The binder covered the edge of a β-sheet on the major tail protein of Capnocytophaga, along with neighboring loops and part of a helix. All structures and effects on binding described here were computed, and none was tested experimentally.

Target sequence: MAKEIRTFGLKALRFGAVKEDGTAPKTSEMEELVRTKRDTCKISEDETQTTPLYCDQEDDPIEIFKGEKGEKTIEVDTFDYNPETLKKLKGGTVTQIEEDSQQLKVWSESTTGEDIYKSVELETRTGVKFRFPKCLVLAKLDAEFKREEVLLLRLKIKPVSPANGKPAVLIVSKAE

Starting minibinder: SEEEEEFIRRIQIRLEEKFGGIKIPIGFFLIREFDGKRWRIFIAFKKDDDGKYKLVLIFYEVN

The two are predicted to dock like this:
């Protein structure tokens, strides 16, 4: 299966609840994921099609999502793997134990493996906002134990069709 | 240090009492800041009822 990889400058990545009517939440109703690694976001296609494999390049996000056939996967790495973010994006459970003035939080990976769907908003460095009312979110913790340890939350975000025949992607200019 | 070893031992006892079967790799943790606090982060594994290992992250607030 051939993959097409395209990149663009990402200013902000936001997540919200999937709305039952198929519309996207407003920016104020979403939570921003901070500490994304670097200023790039990758979009890949992963399905059966005749399009050849592409090399990495910076593309206009509007052109990426207009009229292209096939599933698209948005890939982003983040250092924001706090317990609540892990629960929201990867699932599992968070247990908090407080003793004296110290807190202990334990995040445990889910035993059920249920799919996680979120509404997603991408804001580009040019100020364009793309809203995906319903996305499958796949999160993987990637750890390397070296002297300068690296722990990342790697996200794959797959837009799908929302309820009520609403568009799978919305382009929003400023001022929400 | 001896203070760190005793601290890890206390945490291990607490985790065993609360969750059972959690295995923390010896001598390794990360320190990160989020939510305005500093945290020691331990990567651990717990064997579930099916005999599979599940990933566990342990966040301990430090001053």
């Amino acid at each position: 299966m051939a993959k097409e990889i395209r990149t663009f400058g990402l200013k902000a990545l936001r997540f919200g609840a999937v709305k039952e009517d198929g519309t996207a939440p407003k920016t104020s109703e979403m939570e921003e994921l901070v500490r994304t690694k670097r200023d790039t976001c990758k979009i890949s296609e992963d399905e059966t099609q005749t399009t050849p494999l592409y090399c990495d390049q910076e593309d206009d996000p509007i052109e990426i999502f207009k009229g292209e056939k096939g599933e698209k996967t948005i890939e982003v790495d983040t250092f924001d793997y706090n317990p609540e973010t892990l629960k929201k994006l990867k699932g599992g459970t968070v247990t908090q134990i407080e003793e004296d003035s110290q807190q202990l939080k334990v995040w445990s990976e889910s035993t059920t493996g249920e799919d996680i769907y979120k509404s997603v908003e991408l804001e580009t460095r040019t100020g364009v906002k793309f809203r995906f009312p319903k996305c499958l979110v796949l999160a993987k913790l990637d750890a390397e134990f070296k002297r300068e340890e690296v722990l990342l939350l790697r996200l794959k975000i797959k837009p799908v069709s929302p309820a009520n025949g609403k568009p799978a992607v919305l382009i929003v200019s400023k001022a929400e | 240090s001896e203070e760190e070893e005793e601290f890890i031992r206390r945490i291990q006892i607490r985790l065993e009492e609360k969750f059972g079967g959690i295995k923390i790799p010896i001598g390794f943790f990360l320190i990160r800041e989020f939510d305005g606090k500093r945290w020691r982060i331990f990567i651990a594994f717990k064997k579930d009822d099916d005999g599979k290992y599940k990933l566990v992250l342990i966040f301990y607030e430090v001053n």

In this first baseline, the binder's third strand paired with the target's backbone through L55, L57, F59 and E61. Its helix lay against target T95, I97, E99 and V106, while its first strand reached target Y81, N82, P83, F145, E149 and L151.

## Design 1: W39L+F59D

Grafting W39L+F59D onto the baseline greatly loosened its predicted grip, leaving no reliable bound arrangement. Binder W39 had rested against target K105, and F59 against target N82, P83, L86 and K105. Removing both rings and putting a charge near proline and leucine plausibly disrupted this patch.

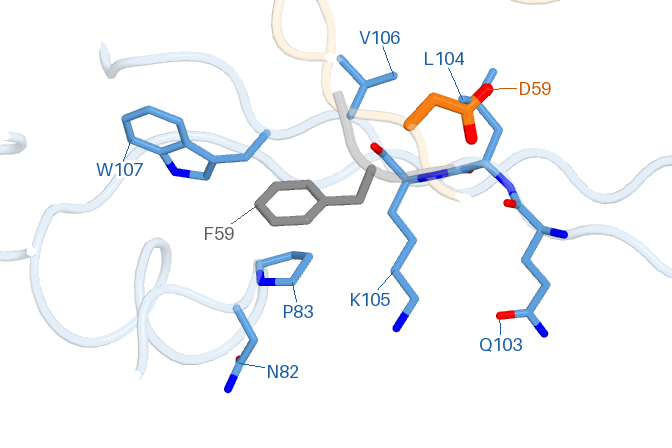
F59D laid onto the earlier design's pose near target N82, P83 and K105, with the old side chain gray, the new one orange and target residues blue. Each close-up shows one of several predicted models, with close polar atoms joined by dashes; some don't hold up in repeat predictions, and the text doesn't count them.

## Design 2: F28Y+L30H

The short version for F28Y+L30H: no real change in predicted binding. Binder F28 had met target F145, and L30 target E149 and L151. Their more polar replacements only grazed the target, but binder F59 gained contact with target Y81, perhaps compensating. The baseline stayed.

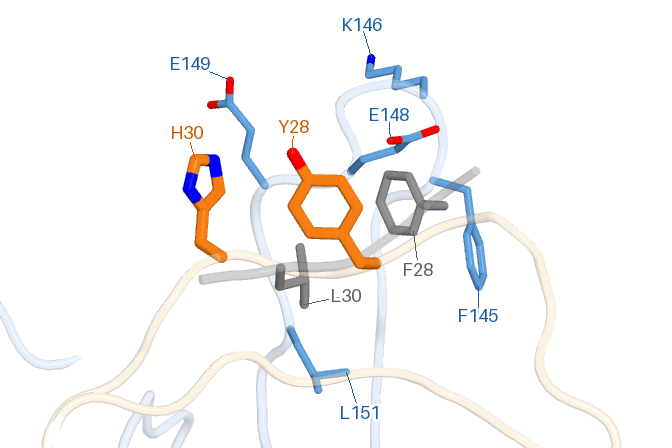
F28Y and L30H near target F145, E148, E149 and L151.

## Design 3: E33R+I58L

With E33R+I58L introduced, predicted binding stayed about the same. Binder R33 formed a backbone hydrogen bond to target R35, which E33 had only brushed, and L58 settled more fully against target V106. These additions brought no evident benefit, and neither mutation was kept.

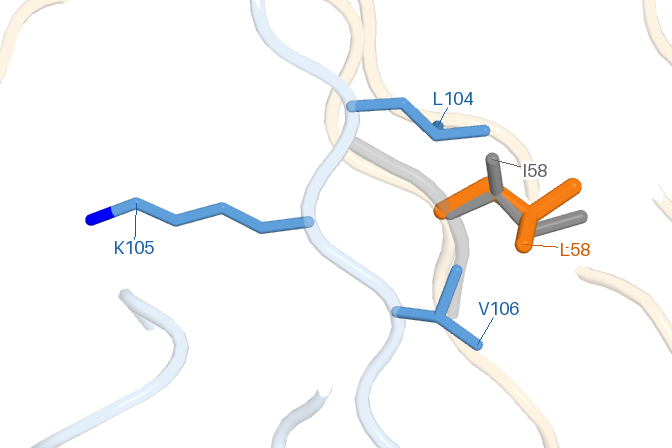
I58L beside target L104, K105 and V106.

## Design 4: I58V+F59W

Looked at I58V+F59W. Predicted call: reduced binding. Binder V58 gained contact with target V106. W59 kept the backbone pairing with target K105 but exchanged target L86 for Y81. The larger ring may have fitted less well, though the mutations were not separated.

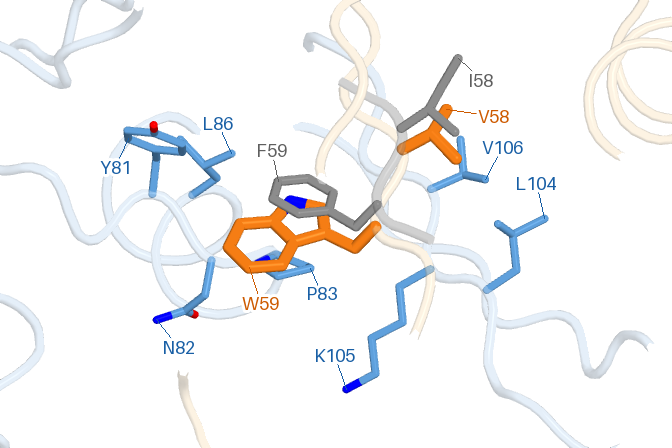
I58V and F59W among target Y81, P83, L86, K105 and V106.

## Design 5: F28L+L57Y+Y60Q

Adding F28L+L57Y+Y60Q loosened the modeled grip. Binder L28 still met target F145. Y57 kept its pairing with target W107 but traded target L86 for L151, and binder L55 lost target L141. Q60 lacked the tyrosine's hydrogen bond to target Q102. Disturbed hydrophobic packing or the missing bond could have been responsible.

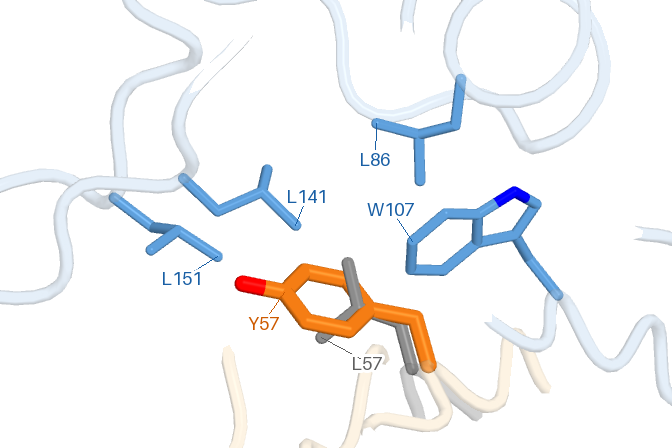
L57Y among target L86, W107, L141 and L151.

## Design 6: F34N+W39Q+I43W

In short, F34N+W39Q+I43W was predicted to bind much worse, and its position on the target was uncertain. Polar amides replaced rings that had covered target N82, P83 and K105. Binder I43, which had just reached target A143, became much bulkier. Lost aromatic surface and crowding were both possible causes.

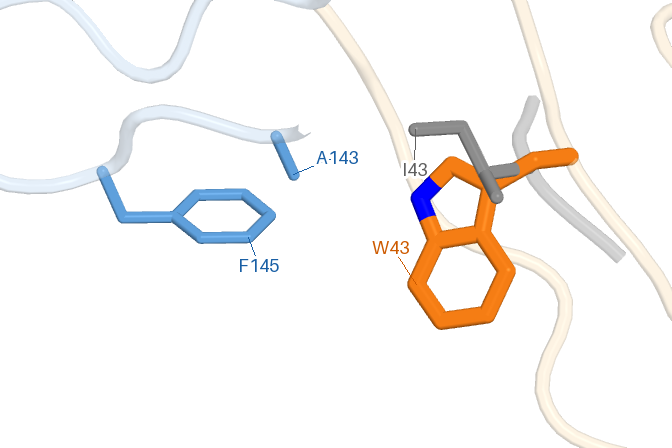
I43W near target A143 and F145.

## Design 7: L15Q+R32P+F59M

When L15Q+R32P+F59M was introduced, predicted binding weakened sharply and no dependable complex emerged. Binder L15 had lightly touched target L104 and V106, R32 had hydrogen-bonded to target Y81, and the F59 ring had lain against target P83. Proline lacks a backbone NH, so it may also have disrupted the binder's sheet.

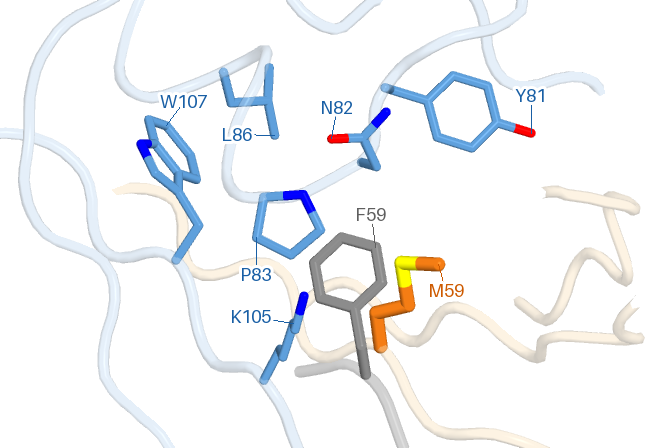
F59M near target Y81, P83, L86 and K105.

## Design 8: E33D+W39S+F59H

Next came E33D+W39S+F59H. Predicted call: greatly reduced binding, with no trustworthy placement. Binder E33 had only skimmed target R35, so the likelier cause was exchanging W39 and F59 for smaller, polar residues around target P83 and K105. Their separate contributions remained unknown.

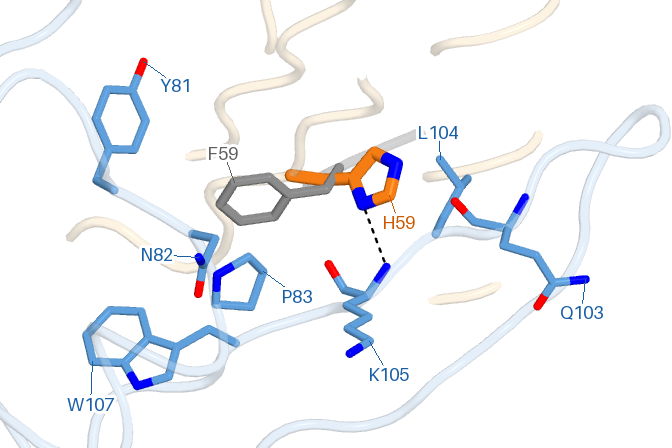
F59H near target N82, P83 and K105.

## Design 9: R14F+I43F

Grafting R14F+I43F onto the baseline weakened its predicted hold. Binder F14 touched target I97, E99 and L104 but could not form the arginine's salt bridge with E99. F43 reached target L151, while binder L55 lost target L141. The added hydrophobic contacts apparently did not offset the other changes.

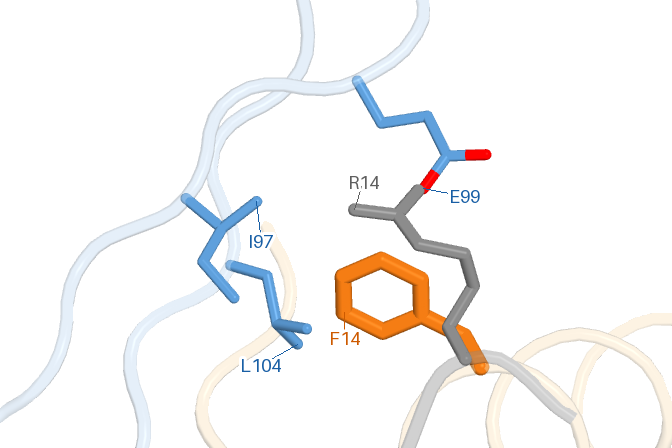
R14F beside target I97, E99 and L104.

## Design 10: F28L+Y60R

The short version for F28L+Y60R: predicted binding about the same. Binder L28 retained target F145, and R60 preserved the hydrogen bond to target Q102 and contact with L104. The binder's helix gained contacts while its third strand lost some, including the pairing with target Q103. These shifts may have canceled, and the baseline stayed.

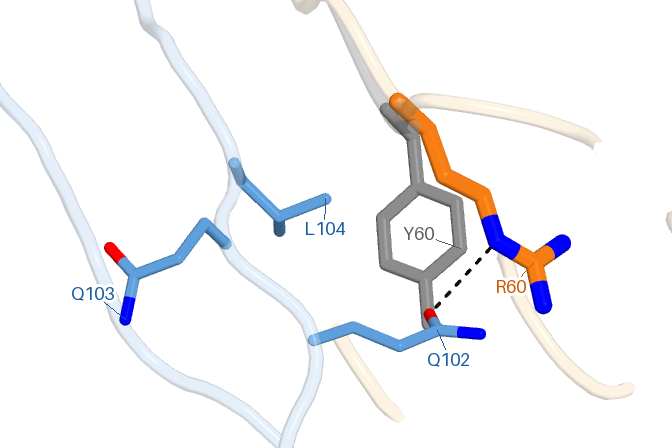
Y60R beside target Q102, Q103 and L104.

## Design 11: F7M+K18H

With F7M+K18H introduced, predicted binding improved, and this became the baseline. Binder position 7 made no lasting target contact before or after, and H18 lay against target I97 as lysine had. Binder I11 gained target L104, F34 shifted from target P83 to Y81, F59 lost target L86, and R14 lost its salt bridge. The helix may have seated better, but the contacts offered no clear explanation.

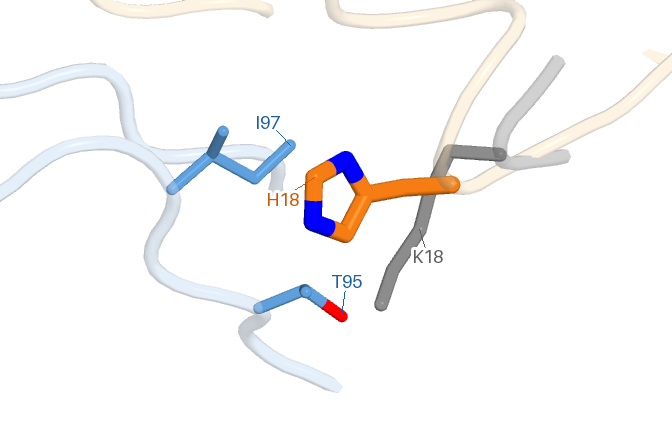
K18H beside target T95 and I97.

## Design 12: F28L+R32T+Y60R

Looked at F28L+R32T+Y60R. Predicted call: weaker binding than the new baseline. Binder R60 gained a salt bridge with target E99, but L28 left target F145 and the short T32 lost the hydrogen bond to target Y81. Since F28L+Y60R had been neutral earlier, suspicion fell on R32T, although the baseline had changed.

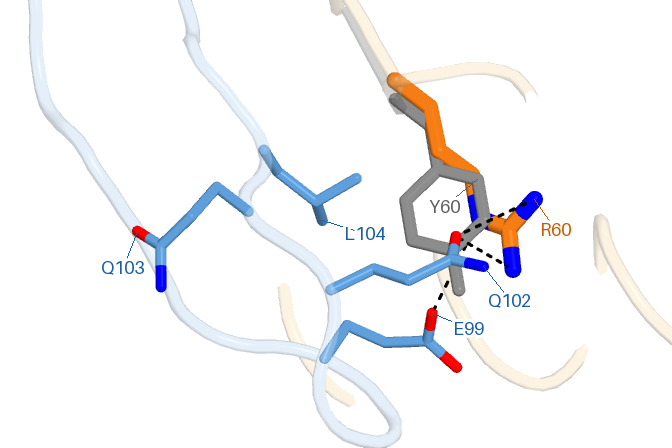
Y60R near target E99, Q102 and L104.

## Design 13: E33Q+E61Q

Adding E33Q+E61Q loosened the computed grip. Binder Q33 lost the glutamate's faint contact with target R35. Q61 stayed paired with target Q103 but lost a backbone hydrogen bond to Q102. Those losses may have mattered, even though binder R14 regained its salt bridge with target E99.

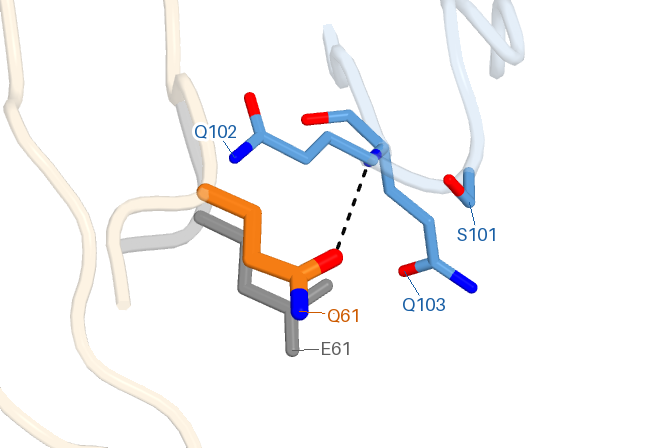
E61Q beside target S101, Q102 and Q103.

## Design 14: R32H+E61R

In short, R32H+E61R was predicted to bind worse. Binder H32 stayed against target Y81 and hydrogen-bonded to the backbone of target F79 and Y81. R61 kept its backbone pairing with target Q103 but lost the glutamate's other contacts with Q102 and Q103. A looser strand end was a possible cause, as in the preceding design.

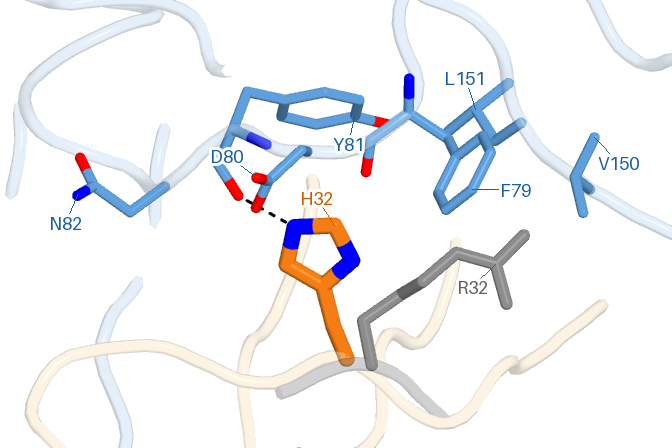
R32H near target F79, D80 and Y81.

## Design 15: H18E+L55K

When H18E+L55K was introduced, predicted binding weakened. Binder E18 still touched target I97. K55 kept the backbone bonds to target E109 but lost the leucine's contacts with target W107 and L141, a hydrophobic patch probably ill suited to a charge. Binder I11 and I58 also lost target L104 and V106, respectively.

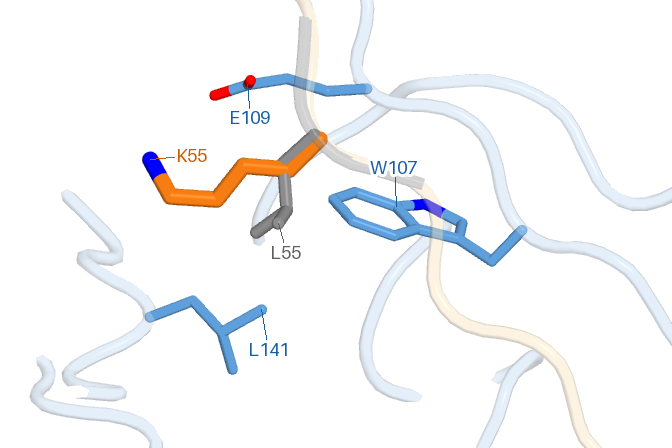
L55K near target W107, E109 and L141.

## Design 16: G27R+K46R+Y60R

Looked at G27R+K46R+Y60R. Predicted call: enhanced binding, so all three were kept. Binder R27, like the glycine, made no lasting target contact. R46 reached the backbone of target E109 with a hydrogen bond the lysine had lacked, and R60 maintained the contacts with target Q102 and L104. The binder's helix gained contacts at target I97 and E99, while W39 lost its own. Added positive charge may have suited the nearby acidic residues, but no mutation was isolated.

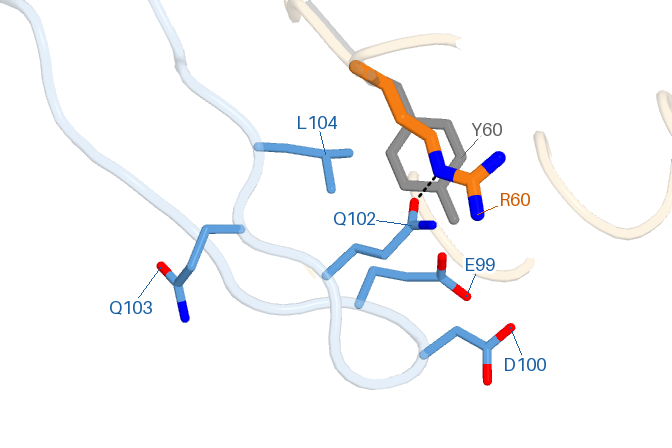
Y60R near target E99, D100, Q102 and L104.

## The resulting binder

The best design carried F7M+K18H+G27R+K46R+Y60R. It was predicted to bind far better than the start, with a confidently modeled interface.

Final sequence: SEEEEEMIRRIQIRLEEHFGGIKIPIRFFLIREFDGKRWRIFIAFRKDDDGKYKLVLIFREVN

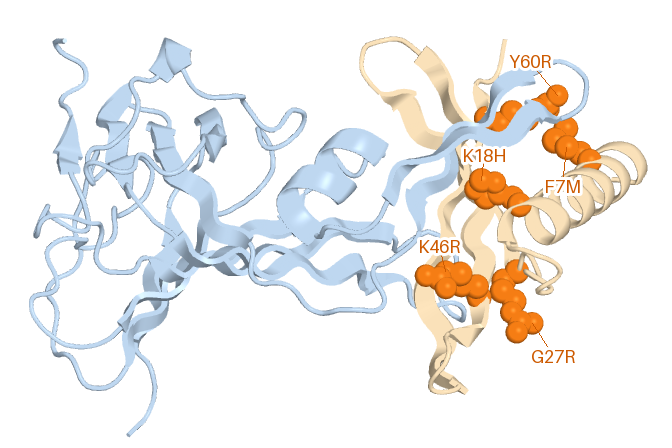
The final complex, with the target pale blue, the binder pale orange and side chains differing from the start as orange spheres.

## What the predictions favored

The predictions favored a strand paired with target K105, W107 and E109, carrying hydrophobic side chains: binder L55 toward target L141, L57 against W107, and F59 against P83 and K105. Binder I11, L15, F19 and I58 covered the nonpolar patch of target I97, L104 and V106.

Around this core, binder R32 and F34 held target Y81, H18 hydrogen-bonded to target T95, and R46 to the backbone of target E109. Tyrosine or arginine at binder position 60 could bond to target Q102. Arginine suited target E99, although the final salt bridge came from binder R10 and regaining the one from R14 never ensured improvement.

Changes to avoid included charge at binder position 55, proline or threonine at 32, and replacing F59 or E61. Every design that replaced W39 also fared far worse, though its target contacts were absent in the end. Mutations always came in groups, so these preferences remained inferences, and extra contacts alone did not reliably improve predicted binding.